The target is UPF0102 protein A3F13_00320, from bacteria.

Target sequence: MSVDLEKNTVVIGNLAEEDACQFLKKQGLIFVEKNFTVYDQNGKKNGEIDLIMRDGDYHVFIEVKTRSNPNYGNSLEMISKQKIARIIRTATRFLQHGDLLDNTYCRFDVIGISQSLEKPNTQTITWIKDAFQVQY

Starting minibinder sequence: DDESYENLTVEELKRILSFRRGDIADMLNIPVRKLADSDKDEISVPDGFEAAEYNKDTGEYIYYQLALKLRPDEDGKAEVVSVKIEKLN

This is the structural model for those sequences.
Amino acid sequence: MSVDLEKNTVVIGNLAEEDACQFLKKQGLIFVEKNFTVYDQNGKKNGEIDLIMRDGDYHVFIEVKTRSNPNYGNSLEMISKQKIARIIRTATRFLQHGDLLDNTYCRFDVIGISQSLEKPNTQTITWIKDAFQVQY
Amino acid sequence: DDESYENLTVEELKRILSFRRGDIADMLNIPVRKLADSDKDEISVPDGFEAAEYNKDTGEYIYYQLALKLRPDEDGKAEVVSVKIEKLN
Repeated sequence: MSVDLEKNTVVIGNLAEEDACQFLKKQGLIFVEKNFTVYDQNGKKNGEIDLIMRDGDYHVFIEVKTRSNPNYGNSLEMISKQKIARIIRTATRFLQHGDLLDNTYCRFDVIGISQSLEKPNTQTITWIKDAFQVQY
Repeated sequence: DDESYENLTVEELKRILSFRRGDIADMLNIPVRKLADSDKDEISVPDGFEAAEYNKDTGEYIYYQLALKLRPDEDGKAEVVSVKIEKLN
């Protein structure tokens, strides 16, 4: 029961991912998996997908972005090209494991979650469908 | 009684979605890249961006559809030409 800052950061991230999942379920998407992670041969993370859901024939790979406390003025940053590439490779591994690589459509979405500045206990949720695509 | 007015400013949009500077950047970043790949001076996002407010006390969502018309400014960032906001419920 020692370092609360690291635990609080992880809890906040998990809560945002759960909030995104519940929002998307209300939109009719079907939950598949959360925090799908690929590891290298040394046991280190080599990629992670925050949330995987289905929308009809699509497997939807979702990056959940949170904003810090609105009173500090933090902004959402663009997802870096390196992170996009890592997300795409990790999603490919997911589809390979399920033997789905040639049998499904996929798309990559972003969910942004922030606390409303005007309304207590109220979140603002933005949903950007098809936020980035595989480049050939 | 109709929220589909083109007179909303960026500041008013921030108030609806969040008072944080980054919310608008996220909403505009992808359409601006699409505009840069086009020969058009302006683009419309006719389906808009989907947004919601979630009240944790009541468990209720309020849904919004935003329709934006955008053009690049001189720095390559998006300029909002017009906004329509429709509360869906």

All structures and outcomes described here are computed rather than measured, and real binding may differ.

## A51V

The binder substitution A51V is predicted to be helpful. On strand 3, A51 only grazes the target's I125, whereas valine lightly touches T124, I125 and T126. The pose shifts, bringing binder F19 against target L76. Strand 3 pairs with a target strand, so valine's preference for an extended backbone may matter more than its light contacts. This mutant becomes the baseline.

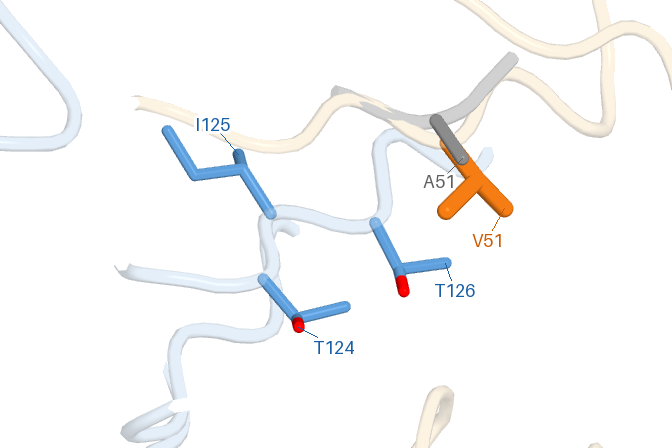
A51V beside target T124, I125 and T126, with the old side chain in gray, the new one in orange and target residues in blue. The close-ups each come from a single predicted structure, whose polar contacts are dashed; the discussion ignores those that don't recur across predictions.

## S18Q

S18Q, in binder helix 1, is predicted to be harmless. Serine brushes the target's R67, N74, S75 and S114, while glutamine, in a shifted pose, brushes S116. Neither makes a firm contact, and the baseline keeps S18.

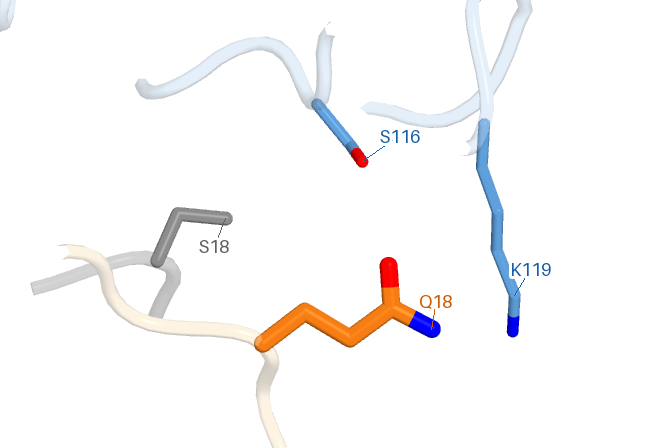
S18Q near target S116 and K119, with the old binder laid onto the new pose.

## R21F

The R21F mutant is predicted to bind much more tightly. Arginine at this helix 1 position has no lasting target contact, whereas the backbone of F21 hydrogen bonds to target T124. As the pose shifts, binder D23, I24 and D26 settle against target R67, T124 and L76, respectively, and binder F19 leaves L76. The ring may act indirectly, by helping to seat this stretch of the binder. F21 is carried forward.

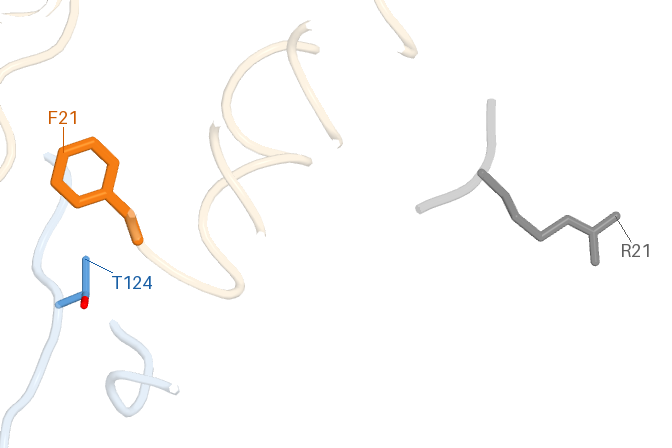
R21F and target T124, with the old binder superimposed on the new pose.

## F19R

F19R is computed to be neutral. Both side chains just reach the target's E118 from helix 1, and arginine forms no salt bridge despite its complementary charge. Binder D26 gains packing against target S75, but the baseline stays as it is.

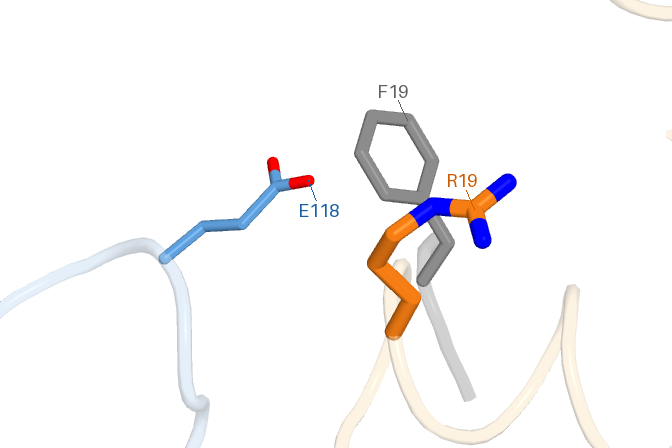
F19R next to target E118.

## V51T

The predicted effect of V51T is negative. Threonine replaces valine's light contacts along target T124 to T126 with a hydrogen bond to T126. The two side chains are similar in shape and both suit strands, so nonpolar character seems to count too, perhaps because the new bond does not repay the cost of stripping water from the hydroxyl. V51 stays.

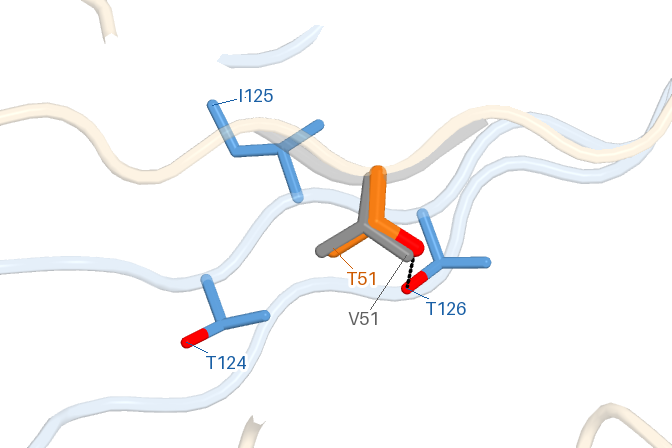
V51T alongside target T124, I125 and T126.

## V51I

V51I is predicted to be harmless. Isoleucine skims target T124, I125 and T126 just as valine does. This fits a preference for a nonpolar, beta-branched residue, with nothing gained from the extra carbon, and the baseline retains valine.

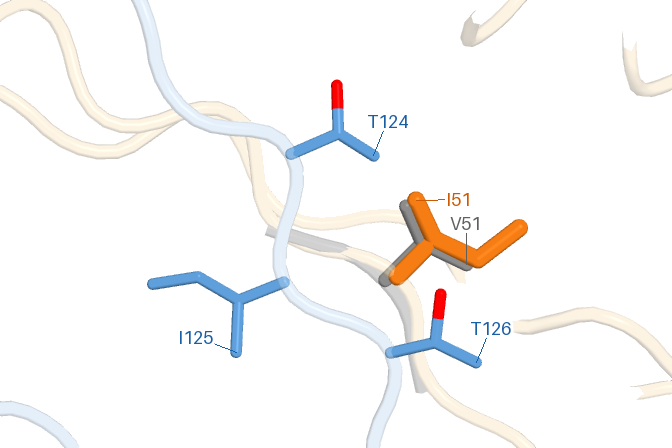
V51I with target T124, I125 and T126.

## R20A

R20A, in helix 1, is predicted to be very harmful. Arginine only grazes target E118, and alanine has no stable contact. The pose shifts, binder D26 leaves target L76, and binder R33 loses its hydrogen bond to the backbone of target I79. The direct contact cannot explain so large an effect, so R20, which is kept, may support the binder's shape or orientation.

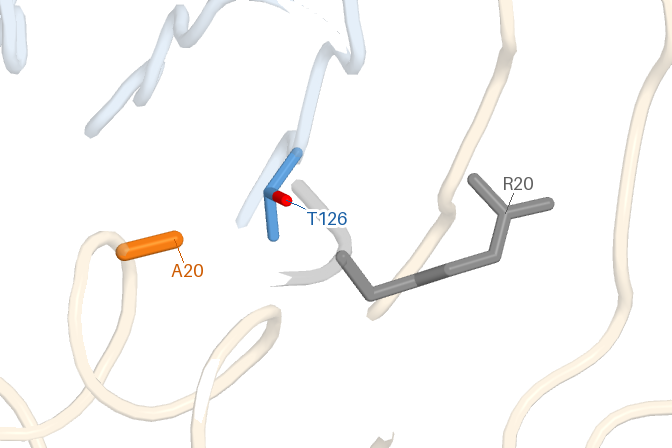
R20A and target T126, with the old binder overlaid on the new pose.

## E50V

E50V leaves predicted binding about the same. This strand 3 position keeps its backbone hydrogen bond with target W127, while trading a salt bridge to target K129 for packing against W127. The exchange may roughly balance, and it is not adopted.

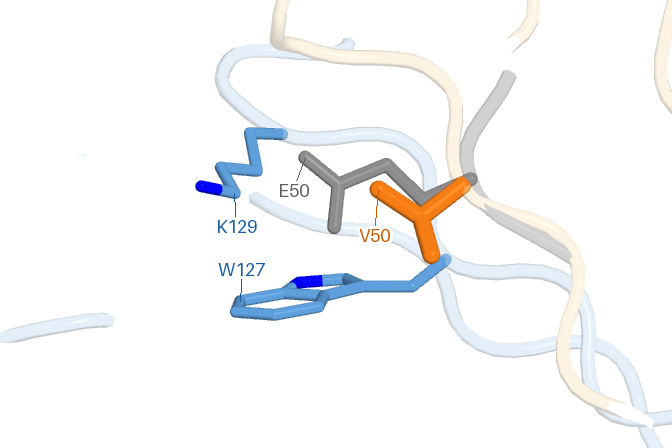
E50V beside target W127 and K129.

## D57I

The predicted effect of the loop substitution D57I is neutral. Isoleucine still rests against target N121 but cannot make aspartate's hydrogen bond to it. Binder D23 and K56 gain hydrogen bonds to target S114 and Q115, respectively, and binder Y54 packs against target Q123, while binder D26 leaves target L76. Gains may offset losses, and D57 remains.

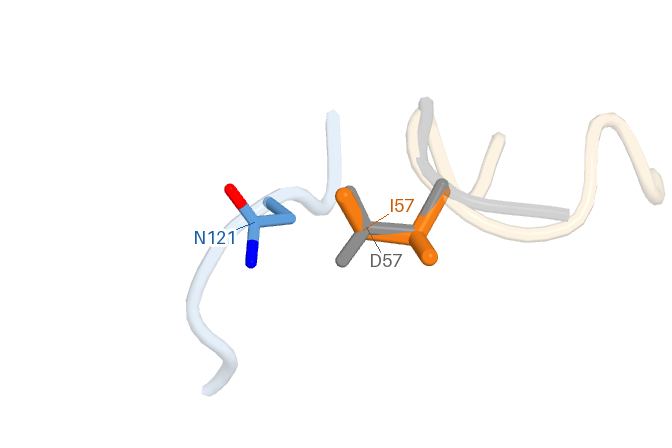
D57I next to target N121.

## M27S and N55D

Together, M27S and N55D are computed to be unfavorable. M27, in helix 2, lies against target V110, G112, T126 and I128, whereas the small, polar serine only brushes T126 and I128. Position 55, on strand 3, has marginal contact with target N121 and T122 either way. Lost methionine packing is the likelier cause, although neither substitution is tested alone. Both are dropped.

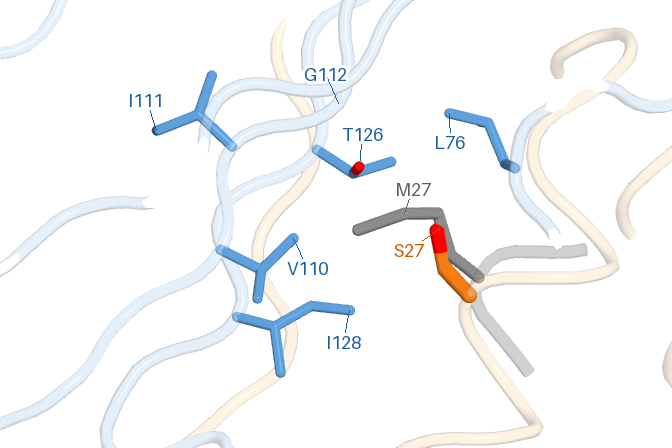
M27S among target L76, V110, I111, G112, T126 and I128.

## N29W and F49M

The pair N29W and F49M is predicted to be harmless. In helix 2, N29 packs against target M78, while tryptophan covers E77, M78 and I79 and hydrogen bonds to the backbone of L76. On strand 3, methionine preserves the packing of F49 against target T126 and I128. Binder I24 gains contact with target T126, and binder F21 loses its hydrogen bond to target T124. The broader contact brings no net benefit, and neither substitution is kept.

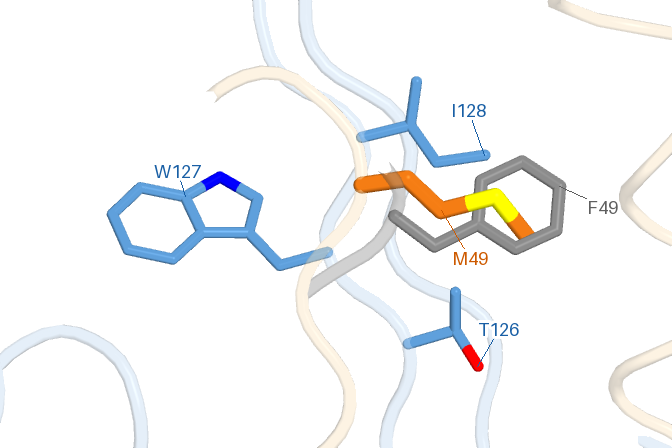
F49M beside target T126, W127 and I128.

## R33Q

R33Q, in helix 2, is computed to be neutral. Arginine packs against target M78 and I84 and hydrogen bonds to the backbone of I79, but it also sits near the target's positive K81. Glutamine retains only the M78 contact. Relief of charge repulsion may compensate for the losses, and the baseline is unchanged.

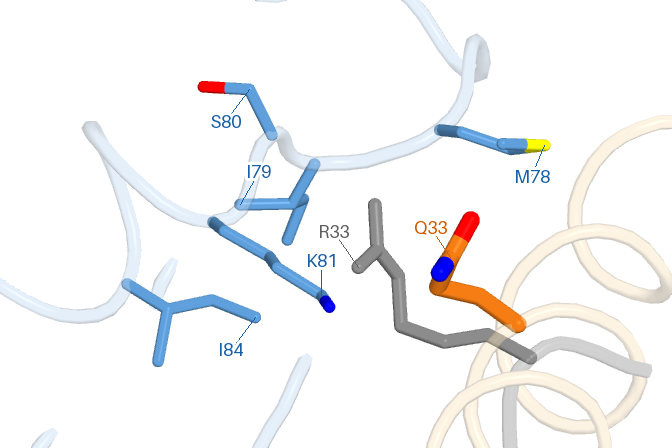
R33Q with target M78, I79, S80, K81 and I84.

## F21N

The F21N mutant is predicted to bind far more weakly. Asparagine loses the backbone hydrogen bond to target T124 and makes no persistent contact. Binder D23 also loses its packing and salt bridge with target R67, and binder D26 leaves target L76. As with R21F, a large hydrophobic residue here appears to position its neighbors. F21 stays.

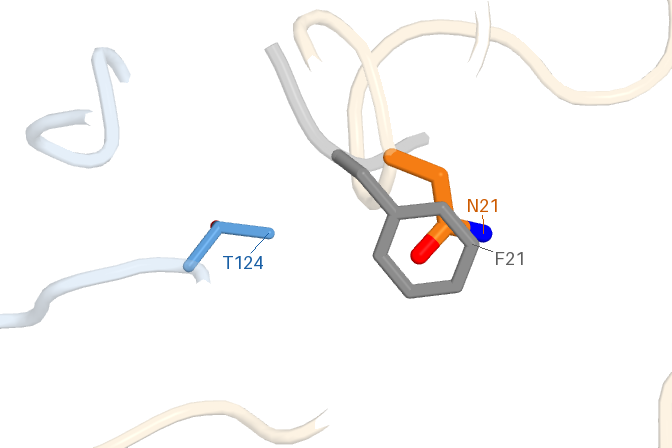
F21N near target T124.

## Y61M

Y61M is predicted to be harmful. From strand 4, tyrosine packs against F23 and K26 on a target helix, while methionine only grazes K26. Binder D26 also loses contact with target L76. A flexible chain probably cannot replace the flat ring on this surface, and Y61 is retained.

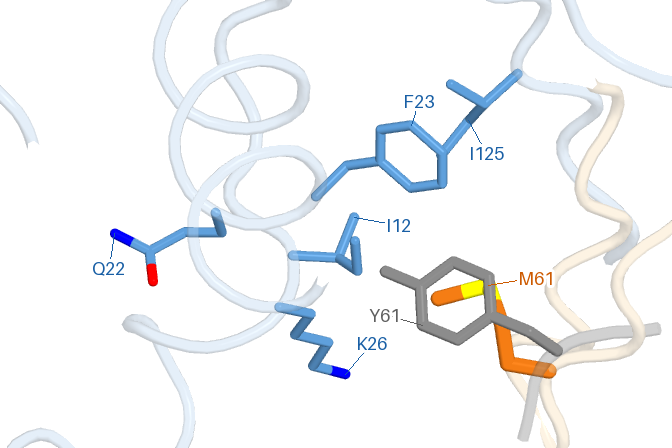
Y61M among target I12, Q22, F23, K26 and I125.

## E50K and P72K

The combined predicted effect of E50K and P72K is positive. K50 keeps the backbone hydrogen bond with target W127 and packs against that residue, giving up the salt bridge to target K129. Position 72, on strand 4, has no regular target contact before or after. Binder D26 leaves target L76, which suggests that contact is dispensable. E50V makes a similar trade without benefit, so the contacts do not explain the gain, and neither substitution can be credited alone. Both enter the baseline.

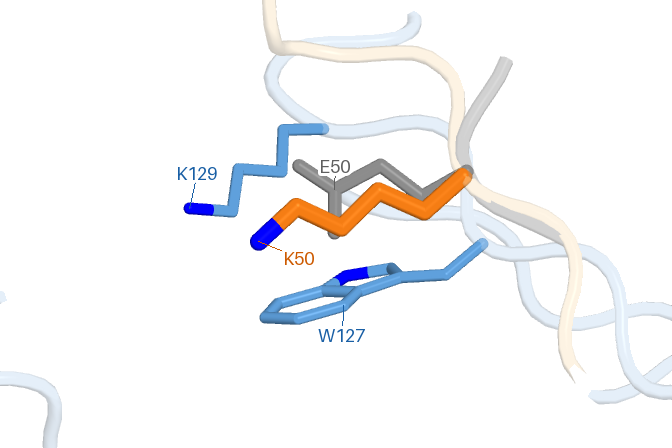
E50K beside target W127 and K129.

## N29D

N29D is predicted to be harmless. In this baseline N29 rests against target L76, whereas aspartate only skims target M78. Binder D37 gains a salt bridge with target K81, possibly offsetting the lost packing. The baseline keeps N29.

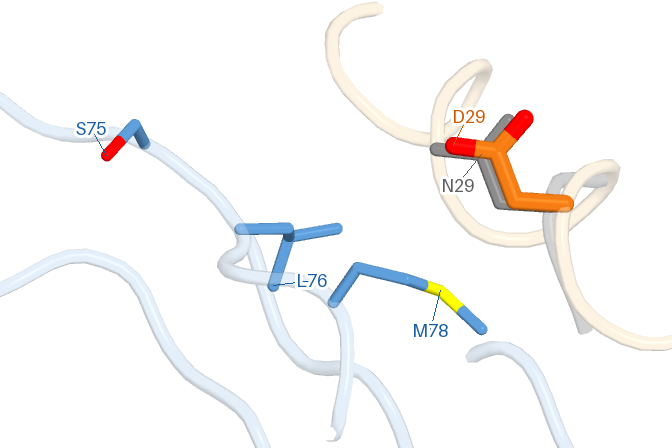
N29D near target S75, L76 and M78.

## F21L

F21L is computed to be unfavorable. Phenylalanine now touches target T124 only lightly, as does leucine, so the contacts do not account for the difference. Since arginine and asparagine also fare worse, the ring's size or shape may matter beyond hydrophobicity alone. F21 is kept.

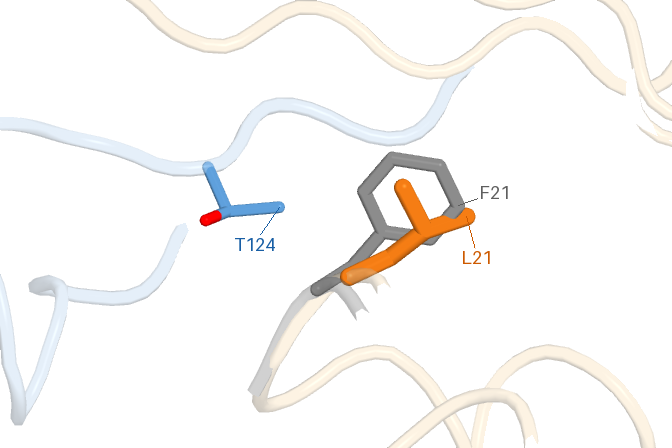
F21L next to target T124.

## Y61L

With Y61L, the binder is predicted to bind much more weakly. Leucine loses tyrosine's packing against target F23 and K26 and finds no lasting replacement. Taken with Y61M, this suggests that the position needs the reach and broad face of an aromatic ring. Y61 stays.

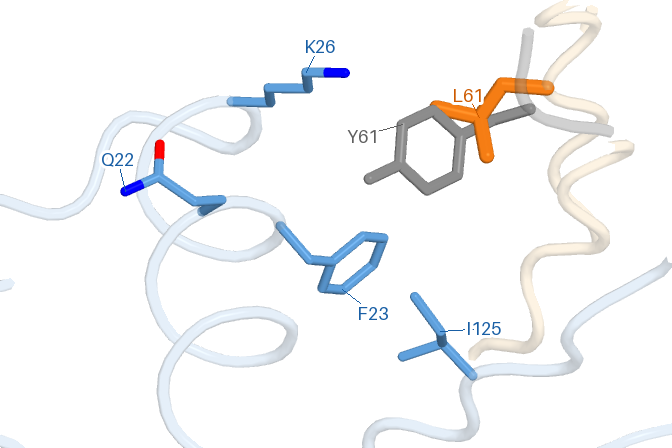
Y61L with target Q22, F23, K26 and I125.

## K50R

The predicted effect of K50R is neutral. Arginine preserves the positive charge and the backbone hydrogen bond with target W127 but loses lysine's packing against it, so that packing appears to contribute little. The baseline retains K50.

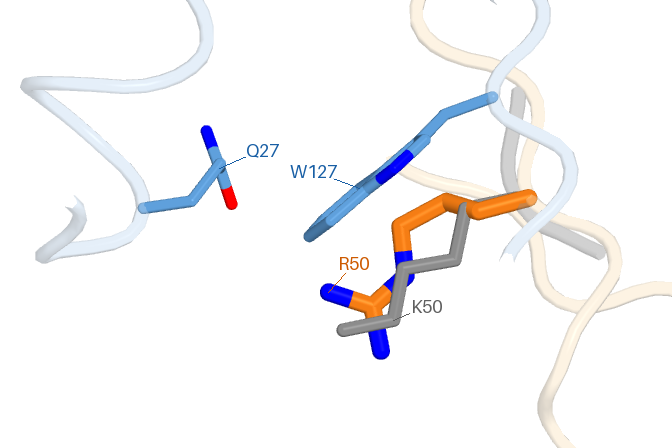
K50R near target Q27 and W127.

## The resulting design

The best design in the series carries R21F, E50K, A51V and P72K. It is predicted to bind much more tightly than the starting design, and its interface is modelled with confidence.

Final sequence: DDESYENLTVEELKRILSFRFGDIADMLNIPVRKLADSDKDEISVPDGFKVAEYNKDTGEYIYYQLALKLRKDEDGKAEVVSVKIEKLN

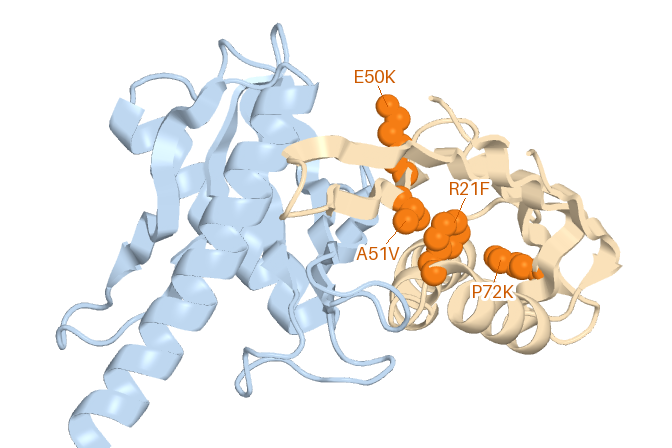
The whole final complex, with the target in pale blue, the binder in pale orange and side chains that differ from the start as orange spheres.

## What the predictions favor

The predictions favor a binder that pairs with the target's strand. Binder G48, K50, A52, Y54 and K56 form backbone hydrogen bonds with target K129, W127, I125, Q123 and N121, respectively. Within this stretch, position 51 does best with valine or isoleucine, while position 50 accepts varied side chains. Lysines at 50 and 72 are favored as a pair.

Beside the paired strands, the models favor tyrosine at binder position 61, against target F23 and K26, and probably a long nonpolar residue at 27, against target V110, G112, T126 and I128. In helix 1, they favor F21 and R20, even though both make little direct contact. The substitutions tried at binder positions 18, 19, 29, 33, 49 and 57 are tolerated without evident gain.

The changes to avoid are polar or aliphatic replacements for F21, aliphatic replacements for Y61, alanine at 20, alanine or threonine at 51, and M27S combined with N55D. An added hydrogen bond or a wider contact patch does not by itself improve predicted binding to this target.